Side-chain edits in a minibinder against a Roadblock/LAMTOR2 domain protein

The surface that this binder covered, on a Roadblock/LAMTOR2 domain-containing protein from Cyanobacteriota, was a helical face with a loop beside it. Alanines and larger nonpolar residues filled its middle, charged side chains lay at both ends, and the loop offered an aspartate and a leucine. Every structure and effect described here came from a computer prediction of the interface, not from measurement.

Target sequence: MAINTQKLGNVLQNFVSITSNVQGAAMVTTDGLPLASCLPGSMDEERVSAMSAAMLSLGERIGRELGRGEMDRVYIHGQEGFSILTSCGADAVFLVLADKEAKQGVLMLEIKRALTELMLILS

Starting binder, 86 residues long: SVEELKQSVEDTAARLKAVLDALNAEVDAAGNNILARILVDTTYALHGIVERLLARGDAQSFRVGRYHADIMESFMQMVIDELANN

Co-folded model of the target and the binder:
Amino acid sequence: MAINTQKLGNVLQNFVSITSNVQGAAMVTTDGLPLASCLPGSMDEERVSAMSAAMLSLGERIGRELGRGEMDRVYIHGQEGFSILTSCGADAVFLVLADKEAKQGVLMLEIKRALTELMLILS
Amino acid sequence: SVEELKQSVEDTAARLKAVLDALNAEVDAAGNNILARILVDTTYALHGIVERLLARGDAQSFRVGRYHADIMESFMQMVIDELANN
Repeated sequence: MAINTQKLGNVLQNFVSITSNVQGAAMVTTDGLPLASCLPGSMDEERVSAMSAAMLSLGERIGRELGRGEMDRVYIHGQEGFSILTSCGADAVFLVLADKEAKQGVLMLEIKRALTELMLILS
Repeated sequence: SVEELKQSVEDTAARLKAVLDALNAEVDAAGNNILARILVDTTYALHGIVERLLARGDAQSFRVGRYHADIMESFMQMVIDELANN
């Protein structure tokens, strides 16, 4: 069955709309092709998607080399916010951009809820 | 054109692969540099992504492939810097 990218987009739009301190989100293939996104208008969807796939590749190799197992999540904690990349099945990655005021524990719960919906659409 | 973009990505990927093979040989010879090893292995993974995107054959895949090639160059520079400093 083909991936329903409109349903993915709807979940992302709702997630960004209702989740405090989230500035954007995207679903990306492991090759860096955008499946759906809700990103700030200043961001290049294709470039962000490619960077997300590259970060996953690097994270997976670091994890494997250091004996940490398969990668689950990568956090980038910058001075202006967070970039969070979470594996979503075997072939996709869920990117979330959050501002610096985001509470990490609450954000992780909201990401988990969104992933449940996203995984159902991908299945 | 789409054909010019495809050719540009193919040419860049081939050039980068040749440099990457040489860097891999240097990292192998150096031994015990875990950061350089990770960076080389990741760069090979990115090259694989570029090849898969080229095989898809559409303009979006070629544009994404170009971004991956740019990232490959960045990682390869990090390998060069790492080997020079250690």

The binder's second helix ran from target Glu65, past Leu58 and Ser57, to Asp31 and Leu33 in the loop. Its third helix covered target Ala50, Met51 and Ala54 and reached a charged patch formed by Asp44, Glu46 and Arg47. This design was the first baseline, meaning the best design so far, on which each mutant was built and against which it was judged.

The first mutant, p.Arg63Lys in the third helix, came out level in the prediction. Binder Arg63 had formed a salt bridge with target Glu46, and the lysine kept that pairing while adding another with target Asp44. One flexible, positive side chain apparently served as well as the other beside these acids, and the edit was not kept.

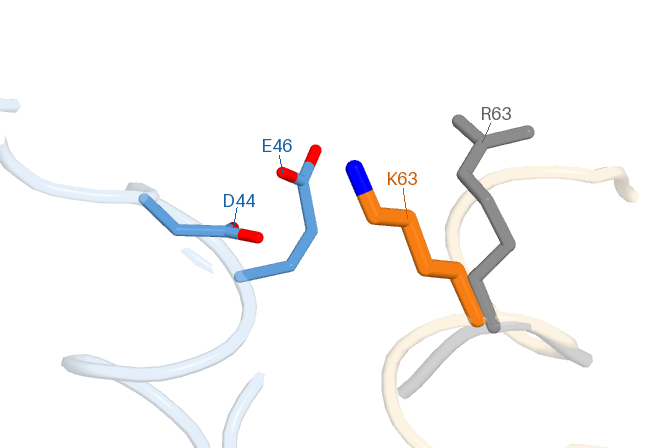
The p.Arg63Lys edit beside target Asp44 and Glu46, with the old side chain gray, the new one orange and target residues blue. Dashes in these pictures mark polar contacts in a single prediction; the text follows the consensus of the predictions, so the two can differ.

With p.Arg52Asn, p.Arg56Tyr and p.Val64His together, predicted affinity was far lower. In the baseline, binder Arg52 paired with target Asp31, Arg56 lay against target Leu33, and Val64 fitted against target Gly32, Leu33 and Glu46. The mutant could not be placed reliably on the target, so its contacts were unknown. Losing a salt bridge or crowding the loop with rings could have been responsible, but no edit could be singled out. All three were dropped.

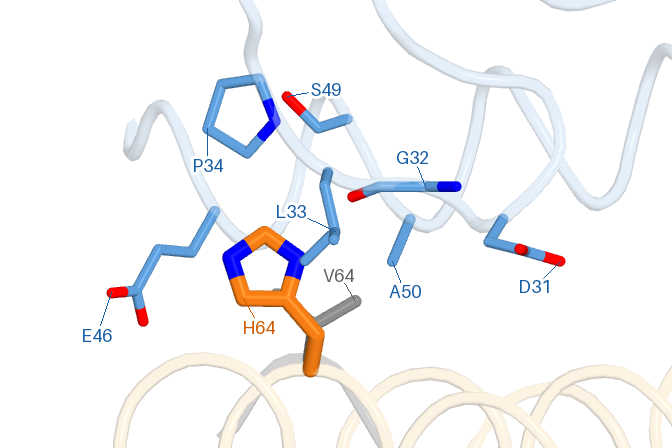
The p.Val64His edit with target residues including Gly32, Leu33 and Glu46.

Combining p.Ile38Leu, p.Ile49Lys and p.Tyr67Asn left predicted affinity about unchanged, and the baseline stood. In the second helix, Leu38 touched target Arg61 instead of Ile62 and Glu65, while Lys49 gained hydrogen bonds and a salt bridge to target Asp31. In the third, the short Asn67 still met target Arg47 but lost the tyrosine's hold on Asp44 and Glu46. Gains and losses may have cancelled.

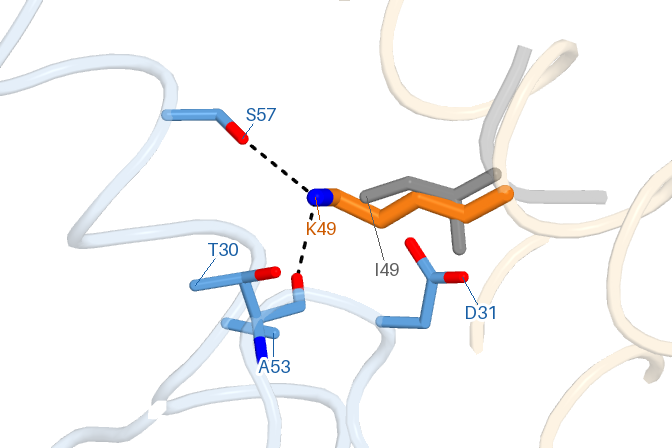
The p.Ile49Lys edit of the triple mutant, with target Thr30, Asp31, Ala53 and Ser57.

On its own, p.Ile49Lys came out ahead in the prediction and entered the baseline. The isoleucine had simply rested against target Asp31. Lysine kept that contact, reached target Ala53, and hydrogen-bonded to Ser57 and the backbone of Thr30, though this time without a salt bridge. A long chain tipped with an amine seemed to suit the polar gap between loop and helix in this design. The result also suggested that the previous mutant's other two edits had together carried a cost.

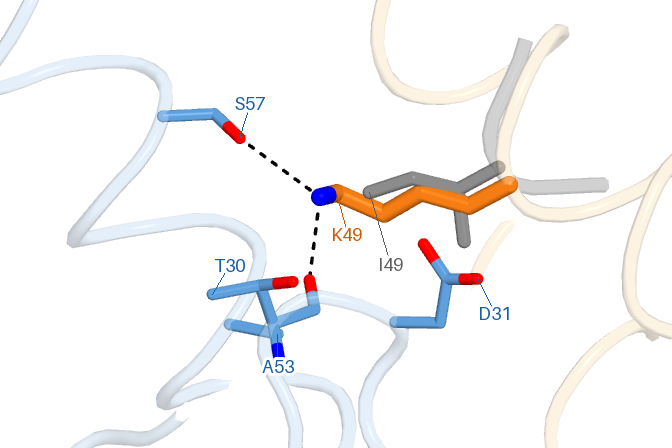
The p.Ile49Lys edit alone, with target Thr30, Asp31, Ala53 and Ser57.

The edit p.Gln60Tyr, in the third helix, was expected to hurt binding greatly and was discarded. Both side chains lay against target Leu33, Pro34 and Glu46, but the glutamine's hydrogen bond to Glu46 gave way to one between the tyrosine and target Glu45. A slim, flexible amide probably fitted this corner in a way that a rigid ring could not.

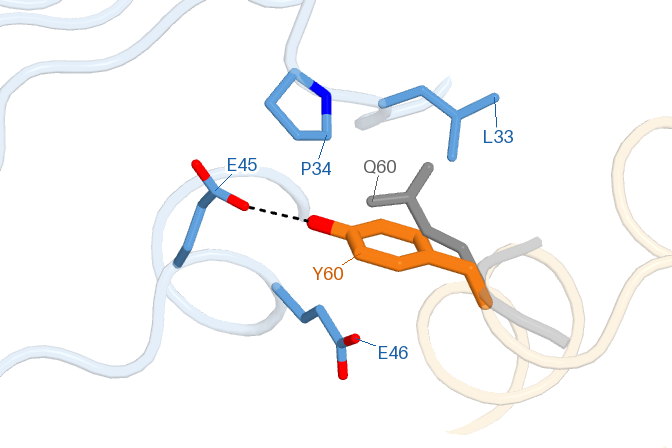
The p.Gln60Tyr edit among target Leu33, Pro34, Glu45 and Glu46.

A mutant carrying p.Gln60Arg, p.Tyr67Asp and p.Ile71Val fell far behind in the prediction and was also set aside. Binder Arg60 formed salt bridges with target Glu45 and Glu46, and Asp67 formed one with target Arg47. However, the tyrosine's hydrogen bond to target Asp44 disappeared, and Val71 only grazed target Ala54, where isoleucine had covered both Met51 and Ala54. Exposed charge pairs compete with water and may not have repaid the lost packing, although each edit's share was unresolved.

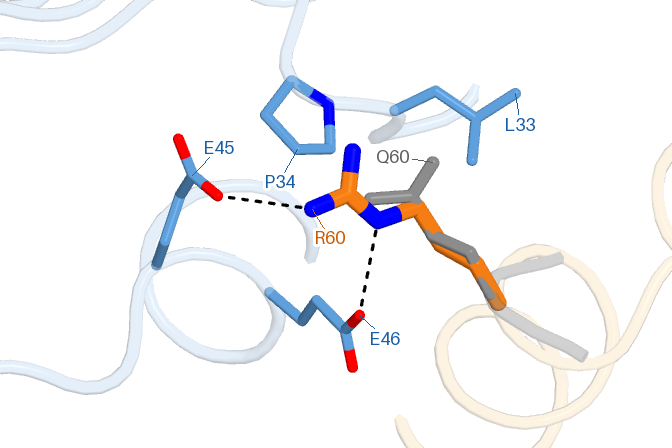
The p.Gln60Arg edit among target Leu33, Pro34, Glu45 and Glu46.

In the second helix, p.Asp41Trp made no real difference to the prediction. The aspartate had only brushed target Arg61, whereas the tryptophan lay against it, as binder Ile38 now did too. Covering more of this flexible, charged side chain seemed to be worth little, so Asp41 stayed.

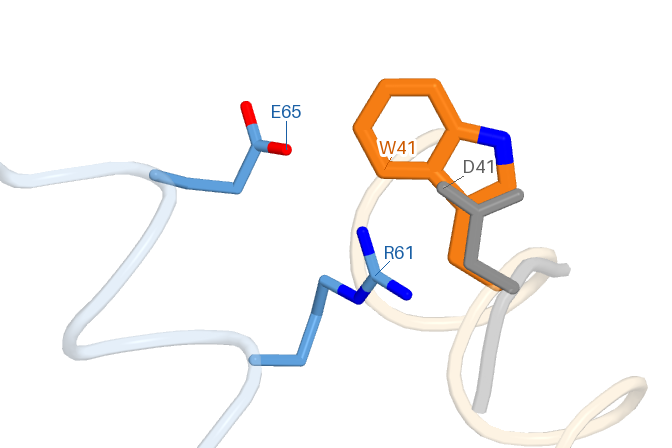
The p.Asp41Trp edit near target Arg61 and Glu65.

The edit p.Ala14Glu was expected neither to help nor to hurt, and it was not carried forward. Position 14 sat in the binder's first helix, where neither side chain made lasting contact with the target, which was consistent with the outcome.

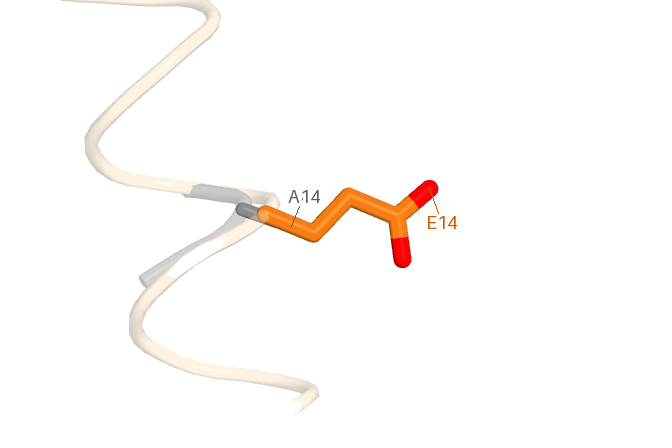
The p.Ala14Glu edit, with no target residue near enough to be drawn.

Predicted affinity was higher with p.Val19Glu, p.Ala45Asp and p.Arg63Met, and all three joined the baseline. Binder Glu19, in the first helix, had no stable target contact, like the valine before it. In the second helix, Ala45 had scarcely reached target Ser57 and Arg61, but Asp45 formed a salt bridge with Arg61. Binder Met63 gave up the salt bridge to target Glu46 while still lying against it. Among the shifts elsewhere, binder Lys49 now paired with target Asp31. The new acid opposite Arg61 was a plausible contributor, but no mutant tested it alone.

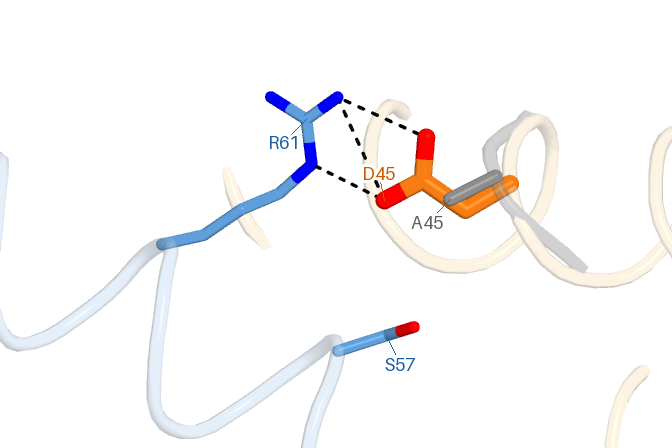
The p.Ala45Asp edit beside target Ser57 and Arg61.

The mutant p.Arg56Lys, late in the second helix, tied with the baseline in the prediction and was not kept. Both residues leaned on target Leu33. Since leucine offers no side-chain partner for a charge, the contact probably relied on the hydrocarbon stem that arginine and lysine share.

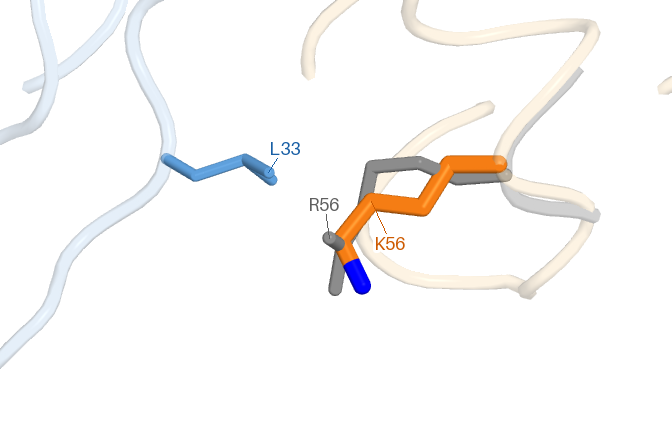
The p.Arg56Lys edit next to target Leu33.

Together, p.Leu39Met, p.Leu53Val and p.Tyr67Gln came out behind in the prediction, leaving the baseline as it was. The two edits in the second helix changed little: residue 39 still skimmed target Leu58, and residue 53 still met target Leu33. Binder Gln67 gained a hydrogen bond to target Arg47 but lost the tyrosine's contacts with Asp44, while binder Val64 shifted from target Ala50 to Leu33. Removing the ring may have mattered, though the smaller Val53 could also have contributed.

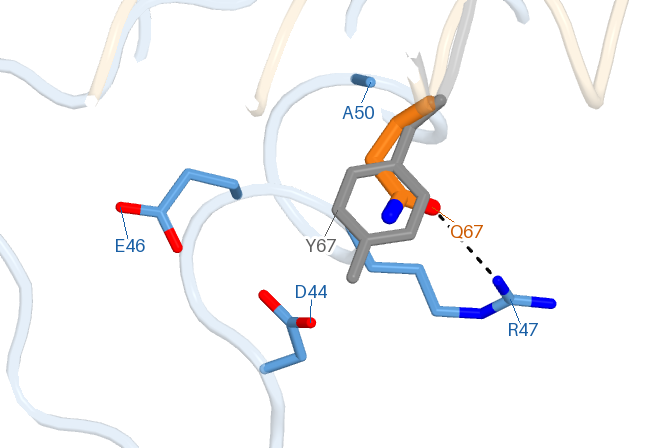
The p.Tyr67Gln edit with target Asp44, Glu46, Arg47 and Ala50.

After p.Asp41Met, predicted affinity stayed about where it was, and the edit was left out. In this baseline, binder Asp41 formed a salt bridge with target Arg61, and methionine kept the contact without the charge. As with tryptophan earlier, the position appeared tolerant of quite different chemistry.

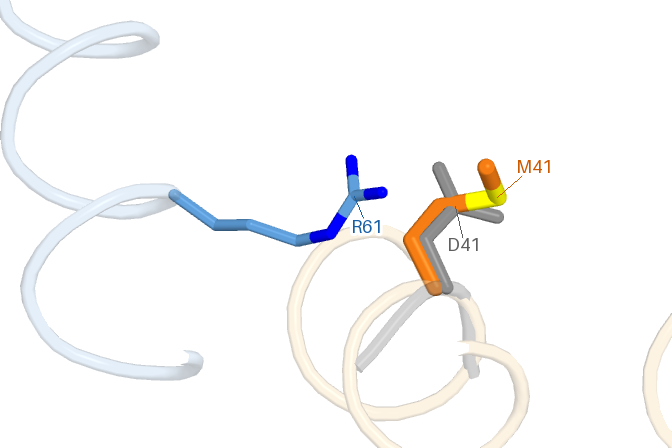
The p.Asp41Met edit next to target Arg61.

The third-helix edit p.His68Thr was expected to help, and it became part of the baseline. Histidine had hydrogen-bonded to the backbone of target Asp31 and rested on Ala50. Threonine hardly reached Ala50, and binder Lys49 also lost its salt bridge to target Asp31. The contacts therefore did not explain the gain. One possibility is that burying a bulky, polar ring there cost more than its hydrogen bond returned.

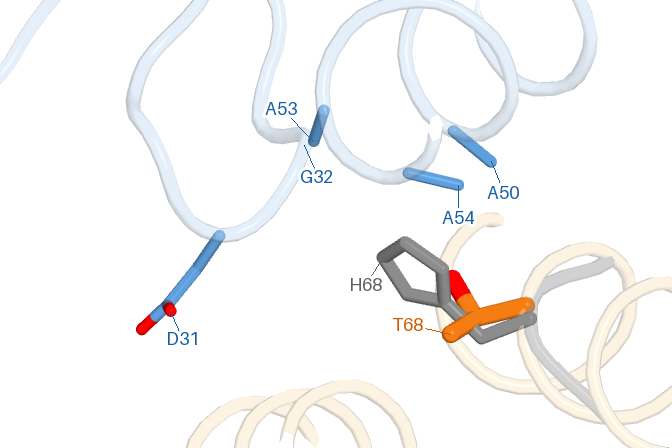
The p.His68Thr edit with target Asp31, Gly32, Ala50, Ala53 and Ala54.

With p.Arg56Phe, the prediction was essentially unmoved, so arginine remained. The ring lay on target Leu33 just as arginine and lysine had, supporting the inference that this binder position supplied a carbon surface and did not need a charge.

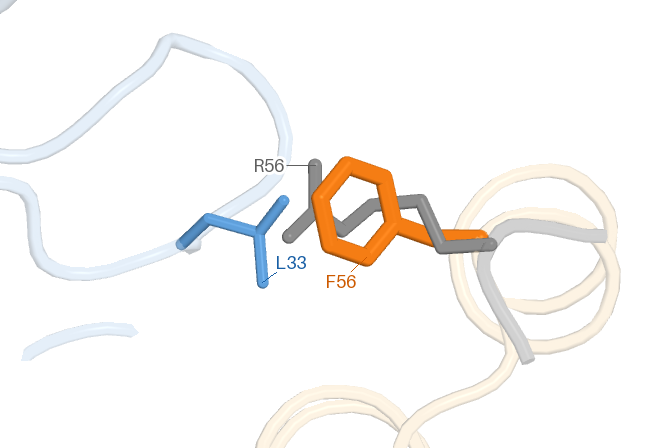
The p.Arg56Phe edit next to target Leu33.

The reversal p.Lys49Ile came out about even in the prediction, and lysine was retained. Isoleucine touched only target Asp31, giving up the contact with Ala53 and the hydrogen bonds to Thr30 and Ser57. Meanwhile, binder Asp45 picked up a hydrogen bond to target Ser57. The earlier Ala45 could not have done so, which may be why lysine had an advantage then and no clear one now. The value of an edit can depend on its neighbors.

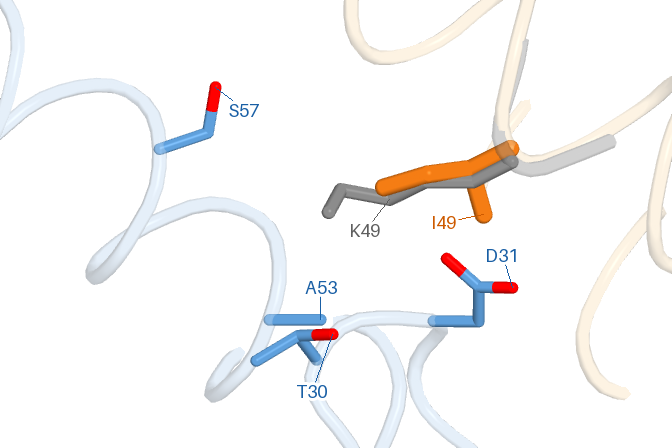
The p.Lys49Ile edit with target Thr30, Asp31, Ala53 and Ser57.

The second-helix edit p.Thr42Asp lowered predicted affinity and was not adopted. Threonine had sat against target Ser57 and Leu58. Aspartate kept those contacts, reached target Arg61, and added hydrogen bonds to Ser57 and the Leu58 backbone. Yet binder Asp41 lost its salt bridge to Arg61, and binder Lys49 lost hold of target Ala53 and Ser57. A charge beside a leucine probably paid a price for shedding water, and it may also have competed with its neighbors for their partners.

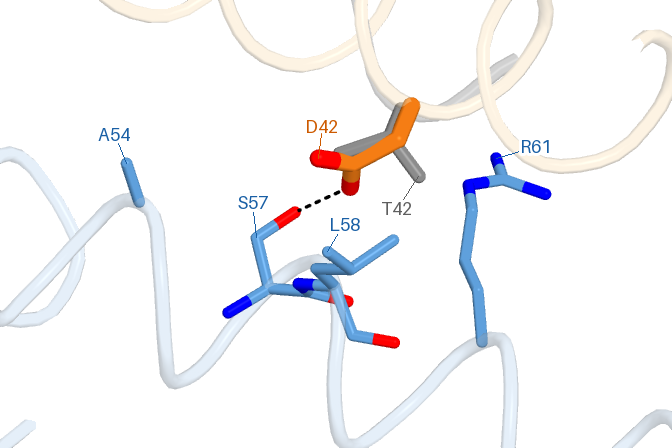
The p.Thr42Asp edit with target Ala54, Ser57, Leu58 and Arg61.

The best design overall carried p.Val19Glu, p.Ala45Asp, p.Ile49Lys, p.Arg63Met and p.His68Thr. It came out far ahead of the start in the prediction, with a confidently modelled interface.

Final sequence: SVEELKQSVEDTAARLKAELDALNAEVDAAGNNILARILVDTTYDLHGKVERLLARGDAQSFMVGRYTADIMESFMQMVIDELANN

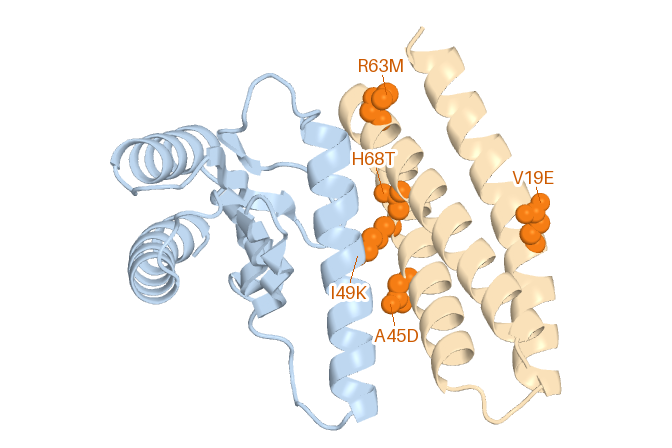
The whole final complex, with the target pale blue, the binder pale orange and side chains that differ from the start as orange spheres.

For this target, the predictions favored an uncharged center with polar partners around it. In the modelled center, binder Leu46 and Ile71 supplied nonpolar cover around target Ala54, and the small, neutral Thr42 sat against target Ser57 and Leu58. Binder Leu53 and Val64 lay on the loop, and threonine was preferred to histidine at position 68. Around the rim, the clearest preference was for binder Gln60, hydrogen-bonded to target Glu46. The predictions also favored designs with Asp45 facing target Arg61, Arg52 facing target Asp31, and Tyr67 spanning target Asp44 to Arg47, although these positions were edited only in combinations. Lysine at binder position 49 was expected to help in one setting and was dispensable in another, while positions 14, 41 and 56 tolerated what was tried, and 63 did not appear to require arginine.

The predictions argued against tyrosine at binder position 60 and aspartate at 42 and, less certainly, against shrinking residues 67 and 71 or changing several loop-facing residues at once. Extra salt bridges and hydrogen bonds did not by themselves raise predicted affinity, so what the predictions favored seemed to be side chains that fitted their local surface without displacing useful contacts nearby.